Target, Modifier of suppressor tRNAs (possibly one domain of it): MKFIDFDISKAKELFVRNEVYDIMLHNGTVQEDVVLFSFDGENLETIYKFSNLDGDFWETSAVKMYRIKKEH

Starting binder, a nanobody: EVQLVESGGGLVQPGGSLRLSCAASGFTVSDAHMSWVRQAPGKGLEWIGTISPGGKINYNPSLKSLVTISRDNSKNTLYLQMNSLRAEDTATYYCAAIVFYRGGGPPGAERYWGQGTTVTVSS

This is the structural model for those sequences.
Amino acid sequence: MKFIDFDISKAKELFVRNEVYDIMLHNGTVQEDVVLFSFDGENLETIYKFSNLDGDFWETSAVKMYRIKKEH
Amino acid sequence: EVQLVESGGGLVQPGGSLRLSCAASGFTVSDAHMSWVRQAPGKGLEWIGTISPGGKINYNPSLKSLVTISRDNSKNTLYLQMNSLRAEDTATYYCAAIVFYRGGGPPGAERYWGQGTTVTVSS
């Protein structure tokens, strides 16, 4: 599947979908098999981060594009 | 059925130490991202850290010197060791899991939360 532009306004939707994603970072590298965490920051703001099975984390600001991981 | 049950909370003096436990059932803790998160009264959730299926641990940088996360796969249990506790560490502490599934179909993940255990740091 083709990658779709990511921006912070999509983070809640992607979290609610509860899918496994691939993300493309601004440097052009692709990180496969990531999920979203959500948690509240100070002042009850919801914060989202992506994480993979290896325990690497990416802030939403690092993500340029995404796609839903599906069987190819 | 998946359950996460936190324990080990209570009253502790400033400067003290405490170890919290999260007993998991319905999945294997080494198949999941296992996280500790806390919520101080009147505040939002604060991520403490996560141990991933491969064993890598990531901490909130502001708490890294105060906490240690570990797991015991034989007991299917996640731990949070806290040291040099202060009044501002008073909070409800939650265990959370994201469990990956890789059996024969598309990859998937499911999210679970425990009910929390309360830590009060007071003289």

The target site consists largely of strands, where hydrophobic V35, F37, F39 and F57 mix with acidic D33 and D56. Loops add N18, V20, L53, D54 and the charged stretch K69 to E71, and a helix supplies F15. Numbering runs sequentially along each chain and follows no antibody scheme.

Every structure and every effect on binding here is computed, not measured. Each step edits the working design, the best so far, beginning with a nanobody that cannot be placed reliably on the target.

## Step 1: Positions 56, 107 and 111

Q: Following K56R+P107T+R111K, how does the binder compare with the starting design?

A: It is predicted to bind worse. The edits exchange basic side chains in the binding loops CDR2 and CDR3 and remove a CDR3 proline. Neither version docks convincingly, so contacts cannot explain the decline.

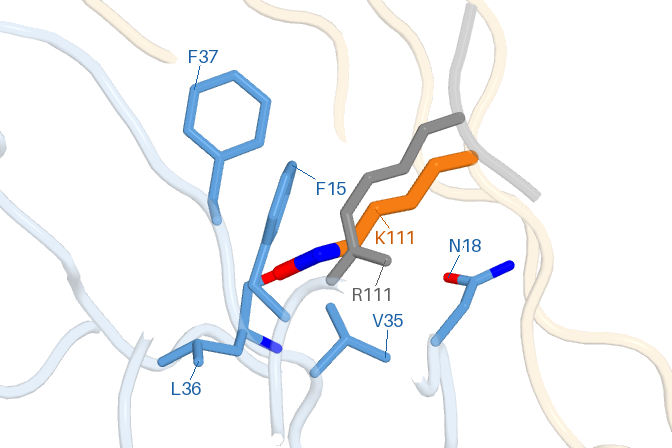
R111K is shown with target F15, N18 and L36, the old side chain in gray, the new in orange and the target's residues in blue. These views use one predicted model apiece and draw its polar contacts as dashes; the discussion ignores those that don't recur across predictions.

## Step 2: Positions 52 and 110

Q: Does S52V+E110D leave binding intact?

A: No, it impairs predicted binding. CDR2 loses a hydroxyl and an acidic side chain in CDR3 shortens, while the binder's placement stays uncertain.

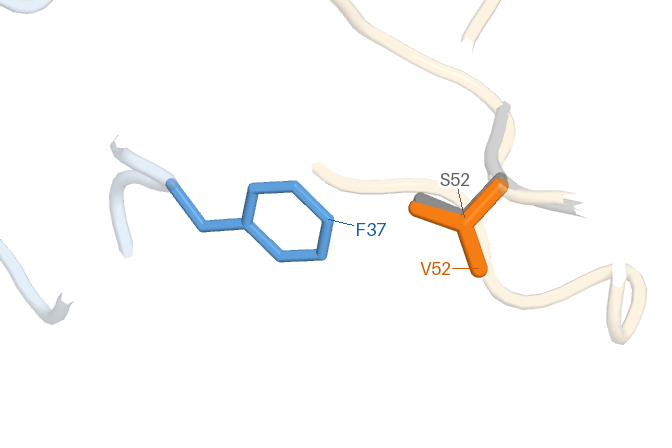
S52V appears with target F37, the old binder laid onto the new pose.

## Step 3: Positions 31, 33 and 58

Q: Suppose D31S+H33F+N58Y were present. Would this be a poorer binder?

A: Yes, a poorer one is predicted. CDR1 gives up a negative charge, and both CDR1 and CDR2 gain hydrophobic ring surface, yet no dependable pose emerges.

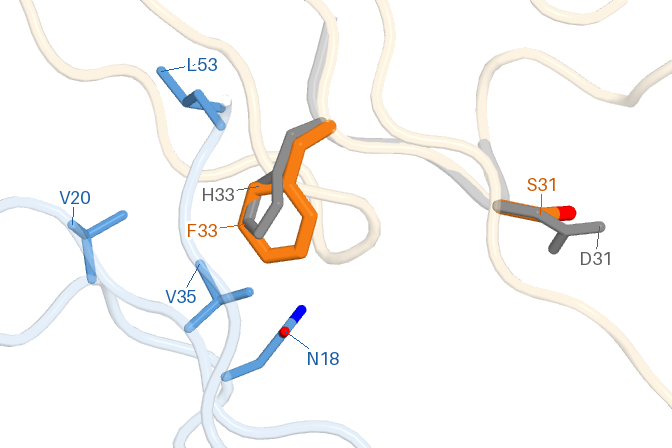
H33F and D31S appear with target V20, V35 and L53, the old binder laid onto the new pose.

## Step 4: Positions 33 and 35

Q: How would you describe the impact of H33T+S35M on binding?

A: Negative, by prediction. In CDR1, a ring gives way to a small branched side chain and serine to a longer, greasier one. The interface remains too uncertain to say why this hurts.

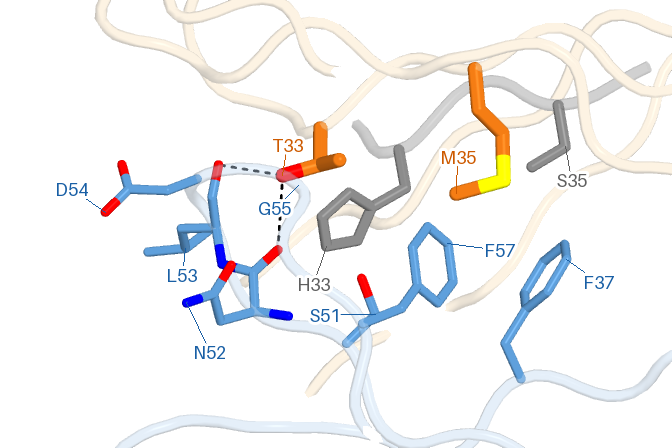
H33T and S35M are drawn with target F37, N52 and F57.

## Step 5: Positions 33 and 53

Q: Following H33L+P53V, how does the binder compare with the working design?

A: Its modelled binding is worse. Aliphatic side chains replace a polar ring in CDR1 and a rigid proline in CDR2, without settling the pose.

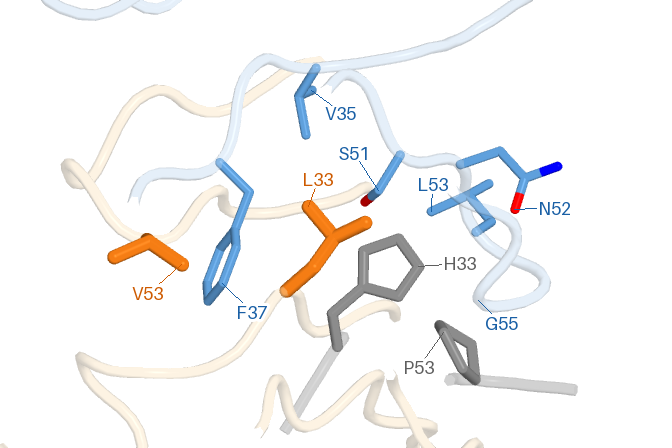
H33L and P53V are drawn with target V35, F37 and L53.

## Step 6: Positions 50 and 111

Q: Does T50S+R111A leave binding intact?

A: No, it is expected to weaken binding. CDR2 loses a methyl group and CDR3 a long, charged side chain. There are no trustworthy contacts to compare, and the starting sequence remains the working design.

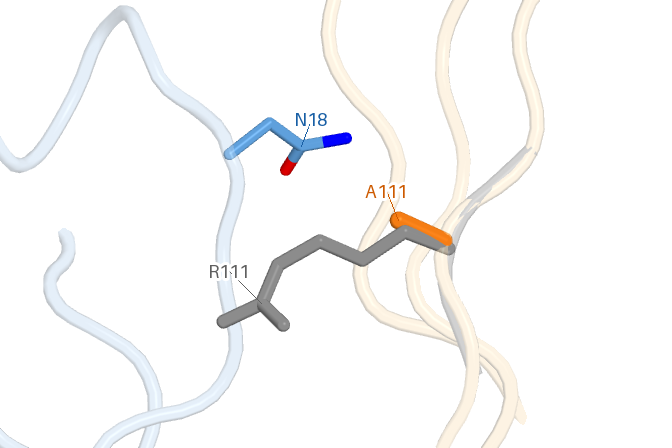
R111A appears with target N18, the old binder laid onto the new pose.

## Step 7: Positions 54 and 108

Q: Suppose G54K+G108T were present. Would the nanobody bind more poorly?

A: No, it is predicted to bind far better, and it now takes a well-defined pose. In CDR2, K54 rests against target L53 and D54, forming a salt bridge with D54 and a backbone-to-backbone hydrogen bond with L53. In CDR3, T108 only grazes target V20.

A lysine facing an acidic loop looks like the main benefit, although replacing either glycine could also steady the backbone. Both edits are carried forward.

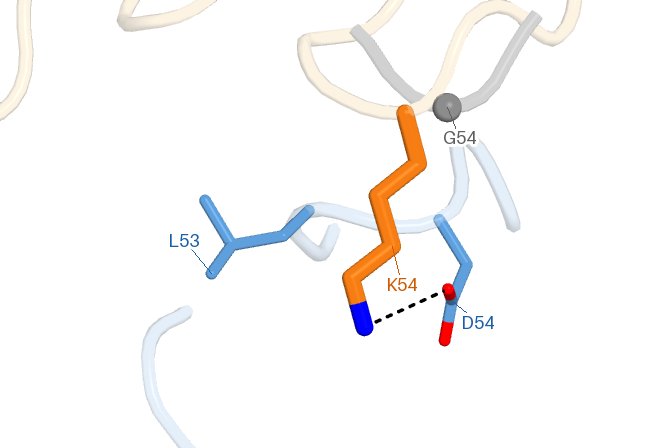
G54K is shown with target L53 and D54.

## Step 8: Positions 33, 58 and 106

Q: What impact does H33I+N58L+P106Y have on binding?

A: A strongly negative one, as computed. Binder H33 lies against target F37 and hydrogen-bonds to the backbone of target N52, whereas I33 hardly reaches the target. L58 keeps the contact with target F57 but loses asparagine's bond to the backbone of target G55. Residue 106 shifts from target K69 and K70 to E71.

Binder L45, T50 and S52 also lose contacts, suggesting that the interface loosens without these polar side chains. The edits are dropped.

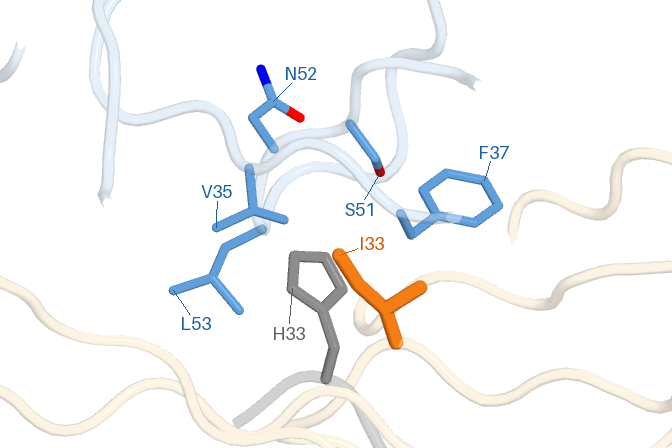
H33I is shown with target F37, S51 and N52.

## Step 9: Positions 102 and 111

Q: Following R102V+R111L, how does the binder compare with the working design?

A: It is predicted to bind far worse, with no reliable pose. Binder R102 only brushes target L53, but R111 lies against target F15 and N18 and hydrogen-bonds to N18 and the L36 backbone. Leucine's side chain cannot make those bonds, so R111L is the likelier cause. Neither edit stays.

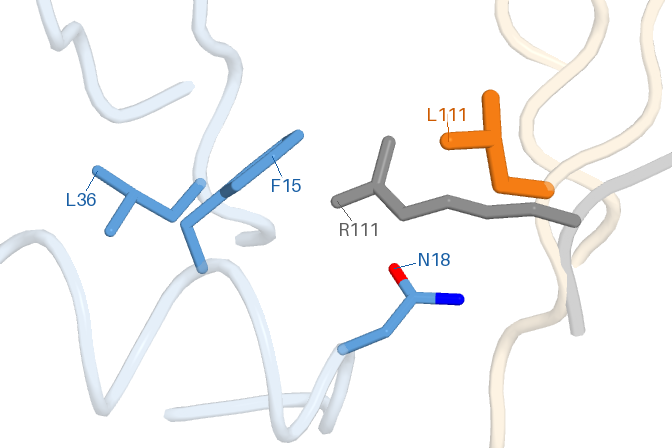
R111L is drawn with target F15, N18 and L36.

## Step 10: Positions 100 and 107

Q: Does F100Y+P107T leave binding intact?

A: Yes, and it improves predicted binding. Y100 keeps the ring's contacts with target V20, V35 and L53, and also meets target D33, hydrogen-bonding to its backbone. Tyrosine seems suited to this hydrophobic patch with a polar rim.

Residue 107 moves from target K69 to V20, and binder P106 also lets go of K69. Both edits join the working design.

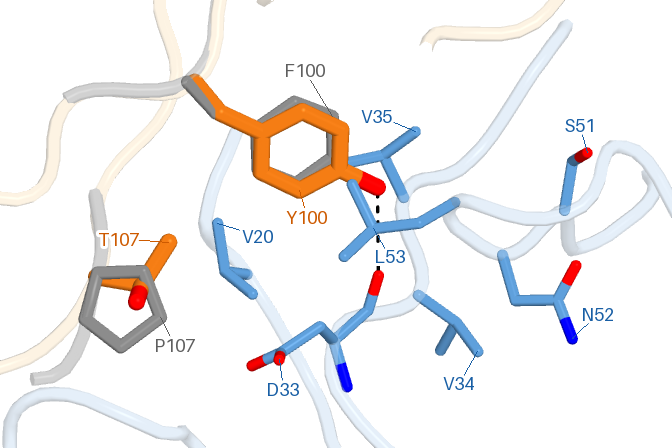
F100Y and P107T appear with target V20, D33, V35 and L53.

## Step 11: Positions 54, 56 and 100

Q: Suppose K54G+K56R+Y100F were present. Would this be a poorer binder?

A: Yes, a far poorer one is expected. G54 loses the salt bridge to target D54 and the backbone bond with target L53, and nearby binder S52 loses its bonds to that loop. F100 gives up target V20 and D33. R56 preserves the salt bridge to target D56, so the two reversions probably matter more. The working design stands.

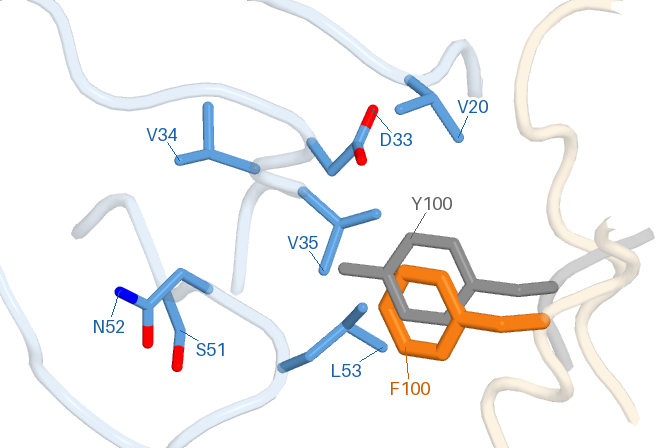
Y100F appears with target V20, D33, V35 and L53.

## Step 12: Positions 58, 98 and 100

Q: How would you describe the impact of N58H+I98Y+Y100H?

A: Strongly negative for modelled binding, and the pose becomes uncertain. Binder I98 fits against target V35 and F37, where tyrosine may be too bulky. Histidine offers less hydrophobic surface than Y100 and may not reproduce N58's bond to the backbone of target G55. All three edits are discarded.

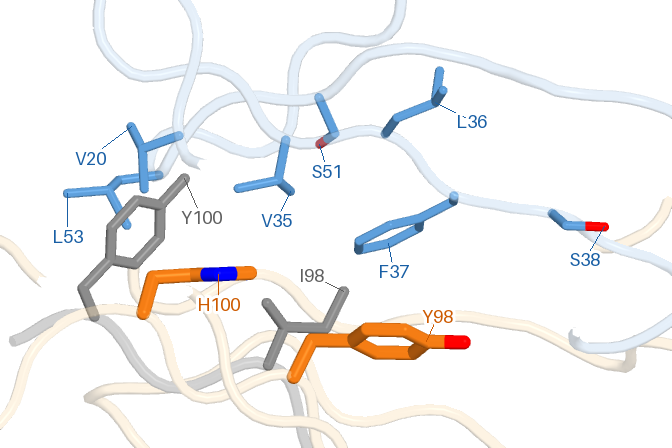
Y100H and I98Y are shown with target V20, V35, F37 and L53.

## Step 13: Positions 33, 56 and 102

Q: Following H33S+K56L+R102K, how does binding compare with the working design's?

A: It is computed to be far worse, with no dependable placement. Serine lacks the ring that H33 sets against target F37, and leucine cannot replace K56's salt bridge to target D56. R102K keeps its charge and seems the mildest change. None is kept.

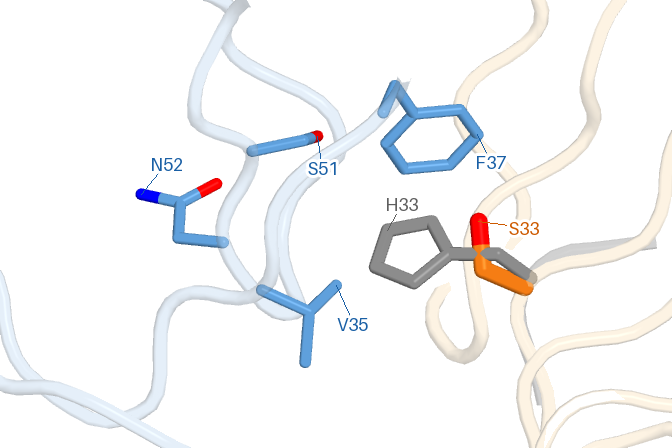
H33S appears with target F37 and N52, the variant laid onto the earlier design's pose.

## Step 14: Positions 106 and 111

Q: Does P106G+R111E leave binding intact?

A: No, predicted binding falls sharply. G106 only skims target K70 and E71, where proline rests firmly on K70. E111 loses target F15 and the hydrogen bonds to target N18 and L36, plausibly because glutamate cannot donate them as arginine does. The pair is set aside.

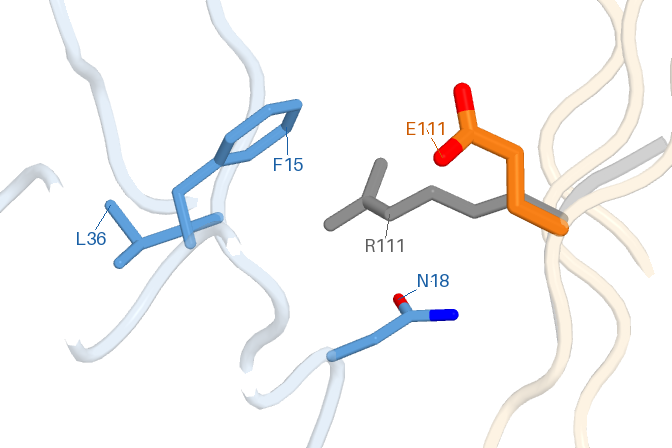
R111E is drawn with target F15, N18 and L36.

## Step 15: Positions 33 and 56

Q: Suppose H33M+K56A were present. Would binding suffer?

A: Yes, greatly, according to the prediction, and the pose is no longer secure. Methionine might cover target F37 but cannot supply histidine's hydrogen bond to target N52. Alanine removes the charge facing target D56. The working design is unchanged.

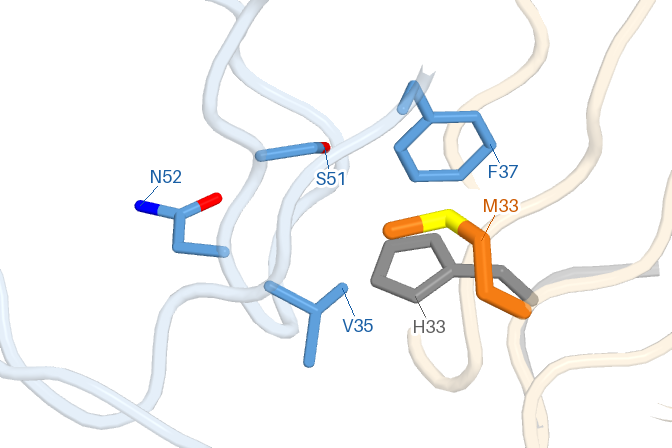
H33M appears with target F37 and N52, the variant laid onto the earlier design's pose.

## Step 16: Positions 33 and 54

Q: What is the impact of H33D+K54R on binding?

A: Strongly negative, as modelled, leaving no convincing pose. Aspartate would put a charge beside hydrophobic target F37, which is probably costly. Arginine could in principle still pair with target D54, but its effect cannot be separated here. Both edits are dropped.

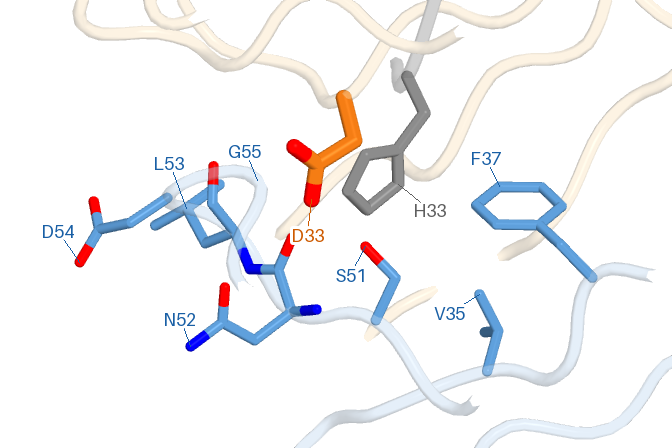
H33D is shown with target F37, N52 and D54.

## Step 17: Positions 106, 107 and 109

Q: Following P106Y+T107P+A109V, how does the binder compare with the working design?

A: It is predicted to bind better. Y106 keeps target K70 and adds M1 and I68, while P107 keeps target V20 and adds K69 and E71. Where alanine scarcely reaches, V109 presses against target N18 and V35 and makes a backbone-to-backbone bond with N18.

Target E71 also gains a salt bridge from binder R102 and a backbone bond with binder G105. This broader CDR3 footprint appears to outweigh some packing lost by binder I98, Y100 and R111. All three edits are carried forward, including P106Y, which was part of a losing set in step 8.

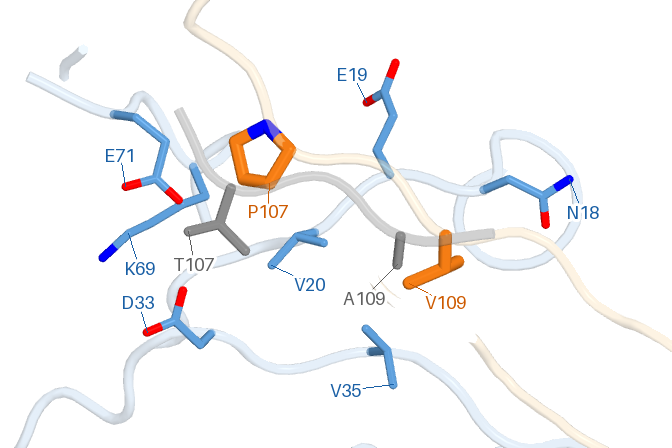
T107P and A109V appear with target N18, V20, V35, K69 and E71.

## Step 18: Positions 56, 106 and 111

Q: Does K56G+Y106F+R111K leave binding intact?

A: No, it impairs computed binding. F106 retains tyrosine's partners, so the cause probably lies elsewhere. G56 loses the salt bridge to target D56, and binder K54 loses its own to target D54. K111 trades arginine's contacts for a bond to the backbone of target F15. Binder H33 and S52 also lose hydrogen bonds, and the edits are not kept.

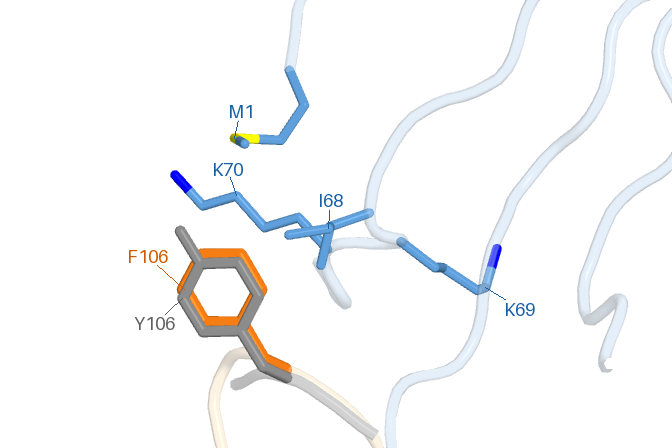
Y106F is drawn with target M1, I68 and K70.

## What the predictions favor

The best design comes from step 17. It differs from the start by G54K+F100Y+P106Y+G108T+A109V and is predicted to bind far better, with a confidently modelled interface.

Its sequence: EVQLVESGGGLVQPGGSLRLSCAASGFTVSDAHMSWVRQAPGKGLEWIGTISPKGKINYNPSLKSLVTISRDNSKNTLYLQMNSLRAEDTATYYCAAIVYYRGGGYPTVERYWGQGTTVTVSS

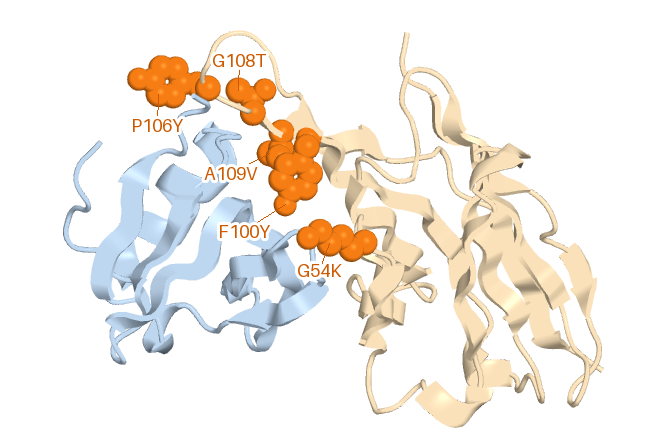
The final complex shows the target in pale blue and the binder in pale orange, with side chains that differ from the start as orange spheres.

In CDR1 and CDR2, the predictions favor lysines at 54 and 56 facing target D54 and D56. They also favor H33 and N58, which each touch an aromatic target residue while hydrogen-bonding to the target's backbone. Framework L45 and W47 add contacts with target D40 and F39.

In CDR3, they favor aliphatic I98 against target F37, tyrosine at 100 on the target's V20, V35 and L53 patch, and arginine at 111 bonding to target N18 and L36. Aromatic Y106, P107 and basic R102 engage the target's C-terminal stretch, while compact V109 meets target N18 and V35.

The changes to avoid are removing the positive charge at 54 or 56, replacing H33, N58 or R111, and adding bulk at 98. Every variant doing so is predicted to bind worse, though each carries several edits, so the role of any single position remains an inference.